A tyrosine on one of the target's helices sits in the middle of the site, with aliphatic and charged side chains around it and an N-terminal strand nearby. The target is a phage-related protein from Desulfitobacterium hafniense, possibly a single domain of it, and the binder is a 124-residue nanobody. All structures and effects on binding described here come from computation, not experiment.

Target sequence: MFQIEFYNDAQGNSPIEDFLDKLDKKAATSKANRVRLKKIYEYLDILEKLGPIGEPYTKHLDGKIWELRPYSDRILFAGLIDGKFILLHHFVKKTNKTPRREIEKALTNLEDYIQRAKE

Starting nanobody: EVQLVESGGGLVQPGGSLRLSCAASGRTDNTKTMGWYRQAPGKGRELVAGIRVTTGYTGYADSVKGRFTISRDNAKNTLYLQMNSLRPEDTAVYYCAFSERVATWNRLDAIDYWGQGTLVTVSS

The predicted pose of the binder on its target:
């Protein structure tokens, strides 16, 4: 239904793809990490099919920034014009409120994406 | 490299069933996702069903959920799609796809290997 893109920096590195690749390697030998990764896939499927339908799956944070909430993992994302979503930043929840620094990182990545898409 | 060969397509009446097979050969040990995609005439390629190798997690397009089942052989070299309760709108070329990357289902540019396709026609 919706397309989901992973943010890449100017060097072609994708923080989200890197995180998922590392987690996939751990999940091969760790039941806890396999369960963690399976929940992330479930929540990505929900985002792809239905968009940001709200808690418990997603939560709006600030301006264009939303968060996907699989267990303790957090993936910050934004909506794009073409009915696409872009995944911007991952962190692990330590408190009930998303720290400002994580939102600022997502915003920085979003601005980088928007600027390079104009070129 | 990986080569993918689909089989099992054909002509079937509405309400019928087909089972598609995808035989994989070559170096498949790096595969992270496997899936079936389809392309109807004049349309883009779309997900039908996918499986995440490490977790066993499966995803389905809403249009086929409950009717189609993706599965793998225990030997890991064959991917299947069981298609039940077929409808005319299921008419398409069906493609097997493997990827060595962890990506979402609709990221077609993340697919590393495609089969040649097998035609499924559902009509009276």
């Amino acid at each position: 239904m919706f397309q989901i893109e992973f943010y890449n920096d100017a060097q072609g590195n994708s923080p989200i793809e890197d995180f998922l690749d590392k987690l996939d390697k751990k999940a091969a030998t760790s039941k806890a990490n396999r369960v963690r990764l399976k929940k992330i896939y479930e929540y990505l499927d929900i985002l792809e099919k239905l968009g940001p339908i709200g808690e418990p799956y997603t939560k709006h944070l600030d301006g264009k920034i939303w968060e996907l909430r699989p267990y303790s993992d957090r993936i910050l994302f934004a909506g794009l014009i073409d009915g696409k979503f872009i995944l911007l930043h991952h962190f692990v929840k330590k408190t009930n409120k998303t720290p400002r620094r994580e939102i600022e990182k997502a915003l920085t990545n979003l601005e980088d994406y928007i600027q390079r898409a104009k070129e | 490299e990986v080569q993918l060969v689909e089989s099992g397509g054909g002509l079937v009446q509405p309400g019928g069933s087909l089972r598609l097979s995808c035989a994989a050969s070559g170096r498949t040990d790096n595969t992270k996702t496997m899936g079936w995609y389809r392309q109807a005439p004049g349309k883009g390629r779309e997900l039908v069903a996918g499986i995440r190798v490490t977790t066993g997690y499966t995803g389905y397009a809403d249009s086929v959920k409950g009717r189609f089942t993706i599965s793998r052989d225990n030997a890991k070299n064959t991917l299947y799609l069981q298609m039940n309760s077929l409808r005319p709108e299921d008419t398409a070329v069906y493609y097997c796809a493997f990827s060595e990357r962890v990506a979402t289902w609709n990221r077609l540019d993340a697919i590393d290997y495609w089969g040649q396709g097998t035609l499924v026609t559902v009509s009276s």

Numbering is sequential along each chain, not by an antibody scheme. Initially, the binder's CDR2 lies against the target helix carrying that tyrosine, Y41, while CDR3 reaches target I4, F6, L20 and E48. Each trial mutates the reference, the best design so far, and is compared with it.

Trial 1, K32->R + T55->R + N106->G, is predicted to be strongly deleterious. In the reference, binder T55 in CDR2 rests against target L37, K38 and Y41, N106 in CDR3 makes a backbone hydrogen bond to target E48, and K32 in CDR1 only grazes the target. The variant cannot be placed reliably. Arginine may be too long for position 55, and glycine may loosen CDR3, but the effects cannot be separated.

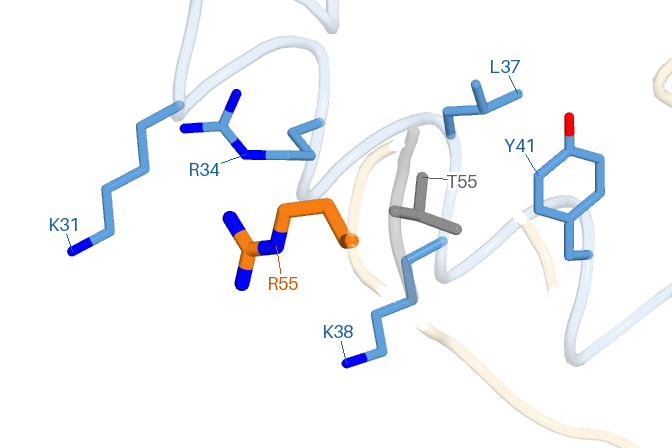
Binder T55->R near target L37, K38 and Y41, with the variant laid onto the earlier pose (old side chain gray, new one orange, target residues blue). Each close-up shows one of several predicted models, with close polar atoms joined by dashes; the text follows the consensus of the predictions, so the two can differ.

Trial 2 combines Y57->H + R101->N + A103->G, and the predicted effect is strongly negative. Binder Y57 in CDR2 lies across target K38, Y41, E42 and D45 and hydrogen-bonds to D45, whereas the two CDR3 residues make only marginal contact. No dependable binding mode emerges, perhaps because the shorter histidine cannot span the same stretch of helix.

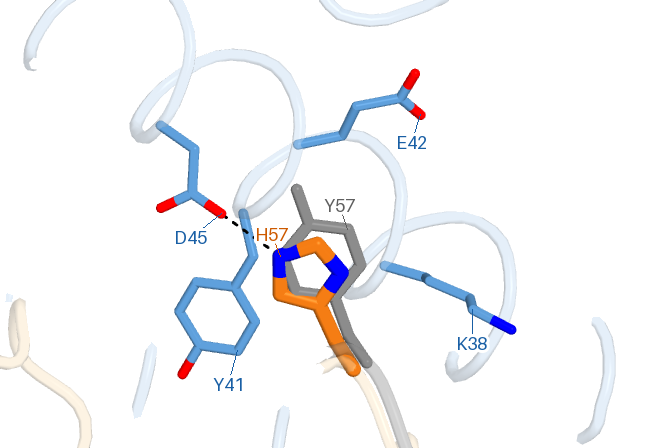
Binder Y57->H with target K38, Y41, E42 and D45.

With T58->V + T104->I, the trial 3 variant is expected to be a much weaker binder. Binder T58 has no persistent contact, but T104 in CDR3 sits on target I4 and F6 and hydrogen-bonds to E48. Isoleucine removes the hydroxyl and adds bulk. Either change could matter, though the complex is too uncertain to show how.

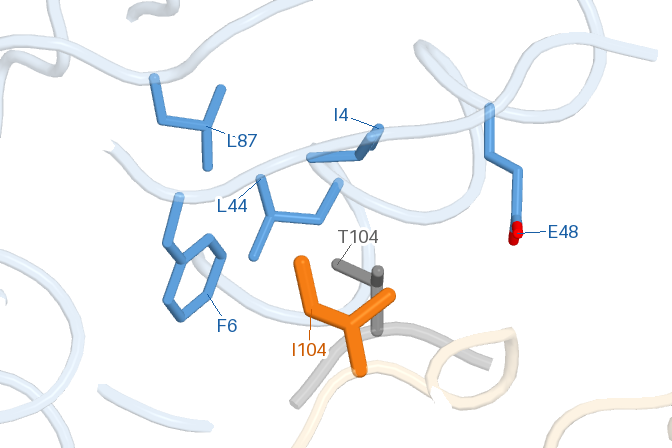
Binder T104->I among target I4, F6, L44, E48 and L87.

In trial 4, Y57->K + W105->L + R107->L is predicted to be highly deleterious. Binder W105 bonds to target E48 through its backbone, and R107 brushes target I4 and F6. Lysine at 57 could in principle pair with target E42 or D45, but it gives up the ring's broad contact, and no credible pose results.

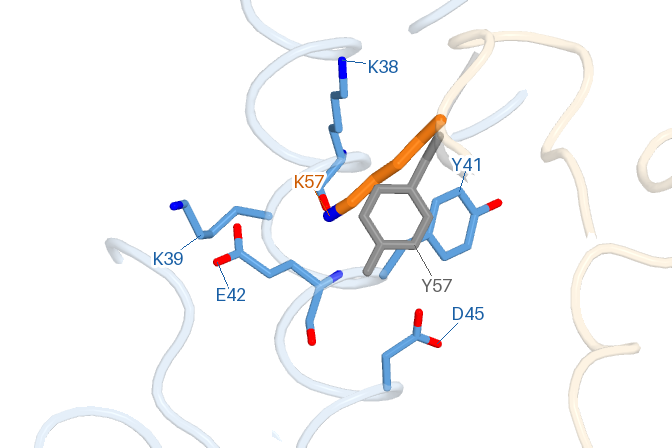
Binder Y57->K near target K38, Y41, E42 and D45, with the variant laid onto the earlier pose.

Trial 5 tests T54->I alone, and the predicted effect is positive. This CDR2 residue trades a hydrogen bond to target D24 and contact with A27 for packing against L37, K38 and Y41, whose nonpolar portions plausibly suit isoleucine. The pose shifts: binder R52 gains salt bridges to target D45 and E48, and binder T55 moves from target L37 and K38 toward E42. This variant becomes the reference.

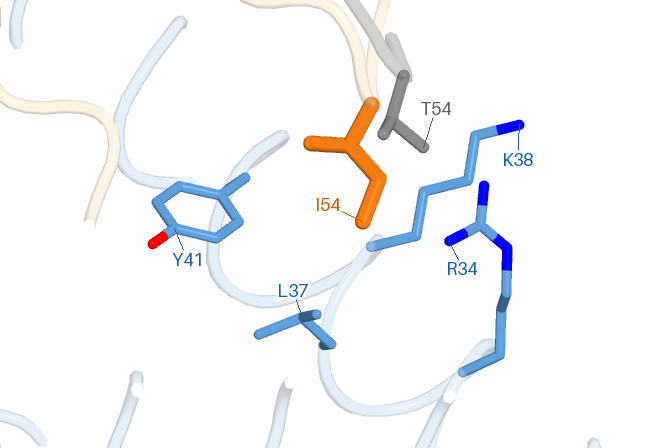
Binder T54->I with target L37, K38 and Y41, the old binder laid onto the new pose.

For T104->V in trial 6, the predicted effect is negative and large. Binder T104 now contacts only target F6, and valine has nearly the same shape, yet the variant has no well-defined pose. The contacts do not explain this result.

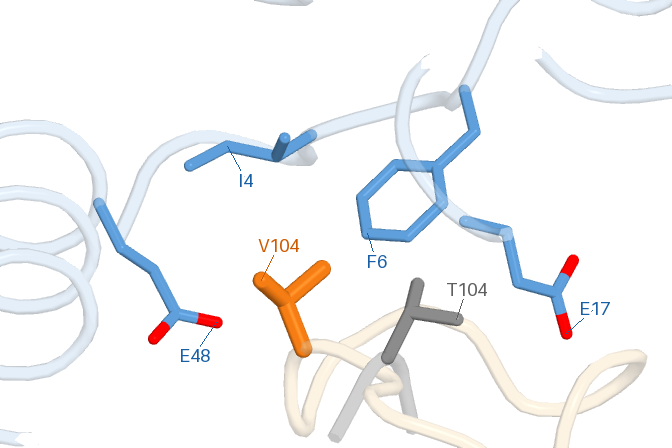
Binder T104->V near target I4, F6 and E48.

Trial 7 introduces R52->N + I54->F + N106->D and is expected to give a far weaker binder. Asparagine cannot reproduce the salt bridges from binder R52 to target D45 and E48, and phenylalanine may crowd the surface that binder I54 occupies. Aspartate at 106, a position touching target Q3, may also bring negative charge too near target E48. These remain inferences, since the model settles on no arrangement.

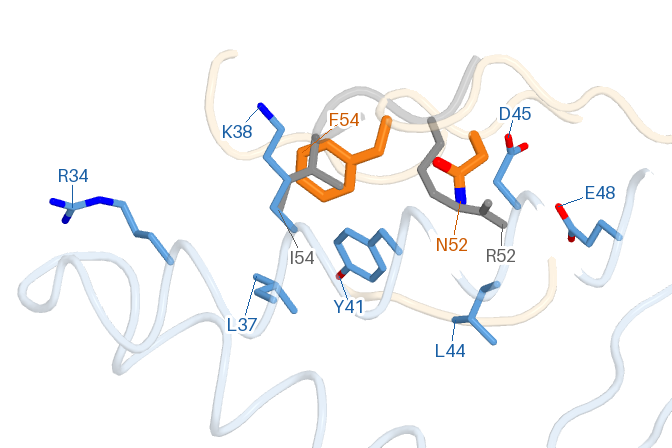
Binder I54->F + R52->N with target L37, K38, Y41, D45 and E48.

The pair I54->V + N106->T in trial 8 is predicted to be deleterious. Binder V54 still meets target K38 and Y41 but no longer reaches L37. Binder T106 keeps the contact with target Q3 and adds a hydrogen bond to the backbone of I4. The lost nonpolar contact may outweigh that bond, although neither mutation is tested alone.

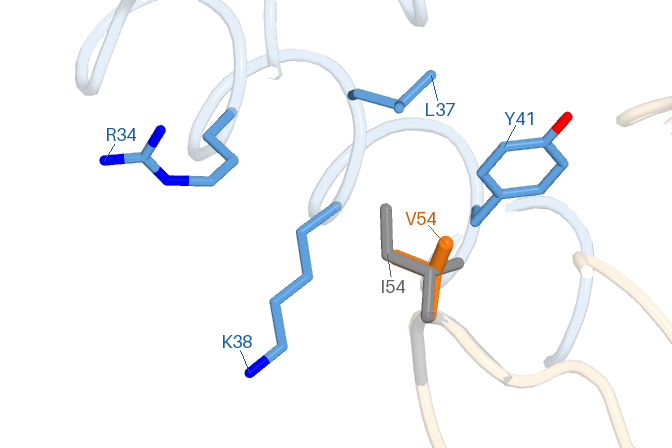
Binder I54->V beside target R34, L37, K38 and Y41.

Trial 9, R52->F + I54->T + T104->S, is expected to yield a weaker binder. Binder F52 stays on target Y41 but forms no salt bridges, and S104 only skims target F6 and E48. The pose shifts, with binder T54 back at target D24 and A27 and T55 back on target L37. The outcome is consistent with undoing the gain of trial 5, though the other two mutations may contribute.

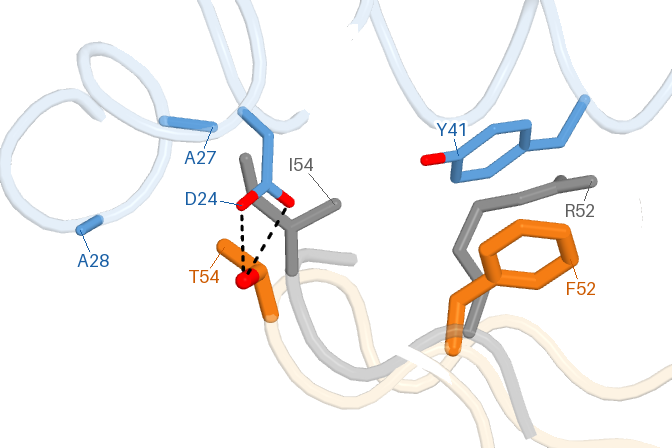
Binder I54->T + R52->F with target D24, A27, A28 and Y41, the old binder laid onto the new pose.

In trial 10, the single mutation V102->A has a strongly negative predicted effect. Binder V102 in CDR3 contacts target L20, D21 and Y41, and alanine retains L20 and Y41 but loses D21. Binder A103 gains contact with target F6, while framework residues Y60 and D62 lose hydrogen bonds to the backbone of target M1. Valine's two methyl groups probably fill space between the helices and help seat the whole binder.

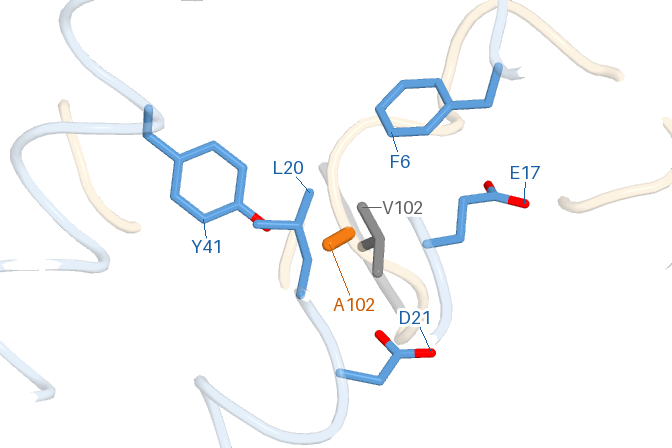
Binder V102->A near target L20, D21 and Y41.

Trial 11 changes CDR3 with A103->S + T104->V + N106->S, a combination predicted to be beneficial. Binder V104 now packs against target I4, F6, L44 and E48, a largely hydrophobic patch. Binder S106 hydrogen-bonds to the backbone of target F2 and I4 and to E48, while S103 remains peripheral. As the pose shifts, binder K32 forms a salt bridge with target D21, binder I54 leaves target L37 for A27 and A28, and binder R52 loses both salt bridges.

Because T104->V alone is predicted to be harmful, its value evidently depends on one or both serines. The small S106 may let the loop approach the target strand closely enough for valine to fit. All three mutations are carried forward.

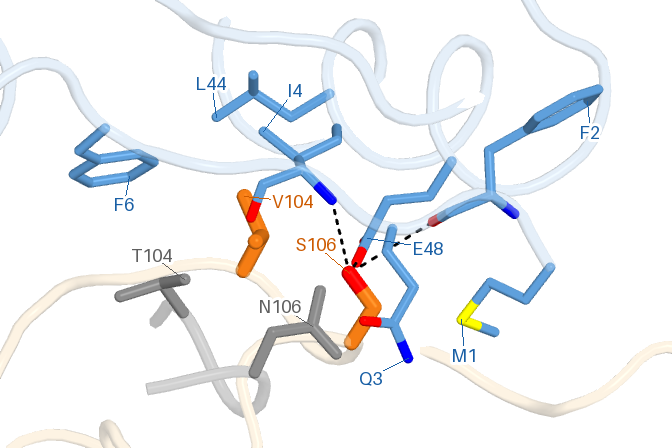
Binder T104->V + N106->S with target F2, Q3, I4, F6, L44 and E48.

For V102->P + R107->N in trial 12, the predicted effect is negative. Binder P102 keeps target L20 but exchanges D24 and Y41 for E17 and D21. Binder N107 loses the contact that arginine now makes with target I4 and F6, and binder T55 comes off target Y41. Reduced coverage of the tyrosine and of the strand could each contribute.

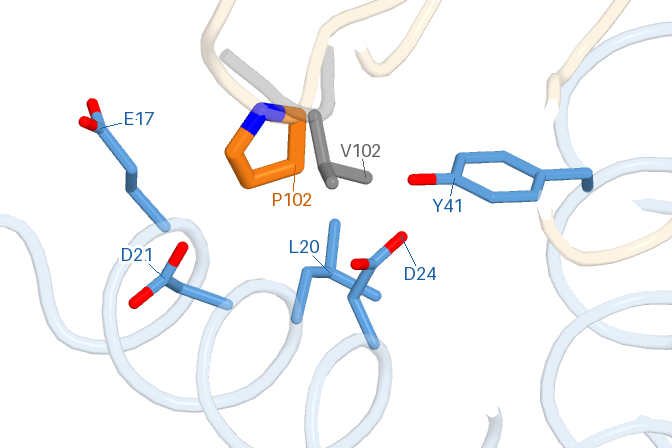
Binder V102->P with target E17, L20, D21, D24 and Y41.

Trial 13, R52->M + V102->W + S106->V, is predicted to be severely deleterious. Binder R52 and V102 both touch target Y41 in the reference, and tryptophan is probably too large for the space at 102. Valine at 106 also removes the hydroxyl available for bonding to the target strand and E48. The variant's placement is too uncertain to test either explanation.

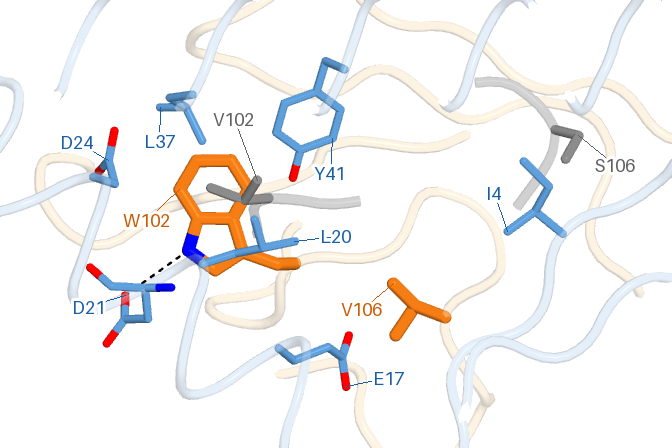
Binder V102->W + S106->V with target I4, L20, D21, D24 and Y41.

With M34->I + R52->Y, the trial 14 variant is expected to be a stronger binder. Binder position 34 in CDR1 makes no lasting target contact before or after. Binder Y52 contacts target Y41 as arginine did, and an aromatic ring may suit this role now that the arginine has no salt bridges. Binder V102 gains contact with target D21 and S106 with E48, although salt bridges from binder K32 to target D21 and from binder D62 to target K49 are lost. An indirect effect of binder I34 cannot be excluded, and both mutations enter the reference.

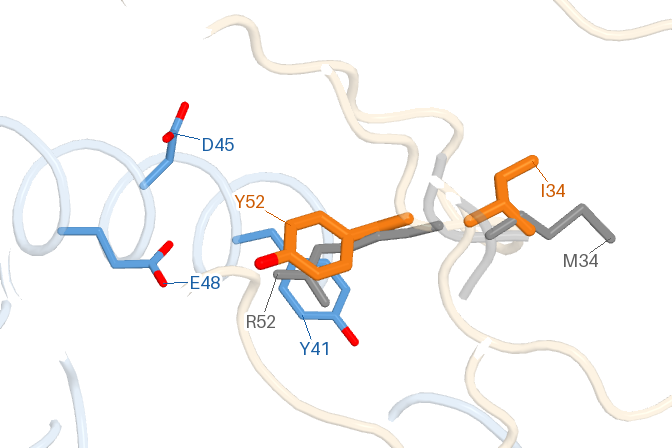
Binder R52->Y + M34->I, with target Y41, D45 and E48 drawn.

In trial 15, V104->T + S106->K has a large negative predicted effect. Threonine returns a polar group to the patch formed by target I4, F6 and L44. Lysine could complement target E48 in charge, but is probably too long to replace the close hydrogen bonds of binder S106. No reliable complex is obtained.

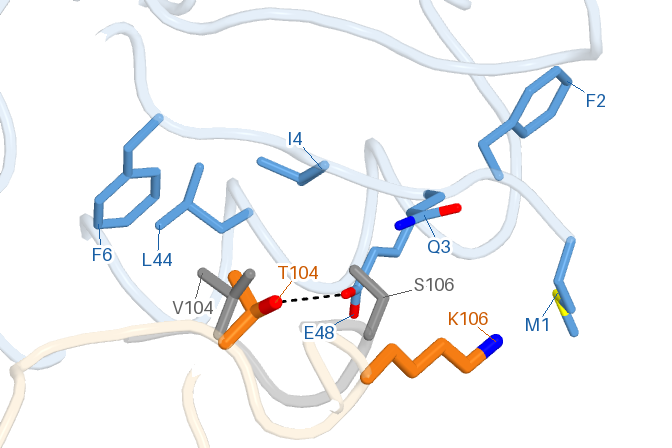
Binder S106->K + V104->T with target Q3, I4, F6, L44 and E48.

The best design overall is the trial 14 variant, carrying M34->I + R52->Y + T54->I + A103->S + T104->V + N106->S. It is expected to be a much stronger binder than the starting nanobody, and its interface is modelled with confidence.

Final nanobody: EVQLVESGGGLVQPGGSLRLSCAASGRTDNTKTIGWYRQAPGKGRELVAGIYVITGYTGYADSVKGRFTISRDNAKNTLYLQMNSLRPEDTAVYYCAFSERVSVWSRLDAIDYWGQGTLVTVSS

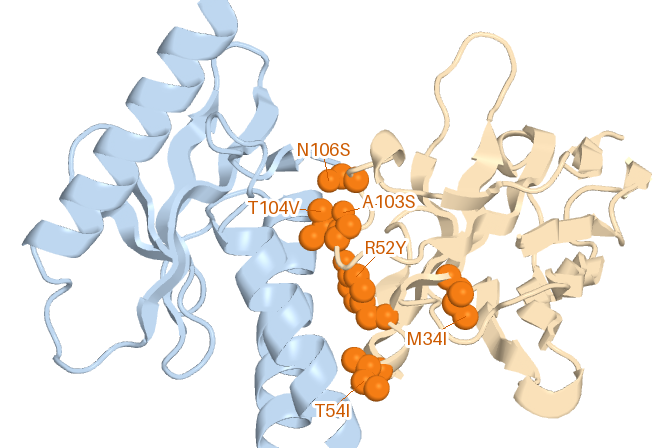
The whole final complex, with the target pale blue, the binder pale orange and side chains that differ from the start as orange spheres.

The predictions favor a binder that covers the helical face around target Y41 with CDR2 and engages the N-terminal strand and E48 with CDR3. Binder Y52, T55 and Y57 surround the target tyrosine, with Y57 also hydrogen-bonding to target D45. Position 54 favors isoleucine, which finally rests on target D24, A27 and A28, and position 102 favors valine against target L20, D21 and D24. At the strand, the preferred arrangement is valine at 104 on target I4, F6 and L44, together with serines at 103 and 106, the latter bonding to the target's I4 backbone and E48. Binder W105 adds a backbone bond to target E48, and R107 covers target I4 and F6.

The clearest changes to avoid are alanine at 102 and valine at 104 without the accompanying serines. Replacing Y57, enlarging 55 or 102, and placing charge at 106 also fare poorly in the predictions, though only in combination with other mutations. Salt bridges come and go among the improving designs, so close fit of side chains appears to matter more here than added charge pairing.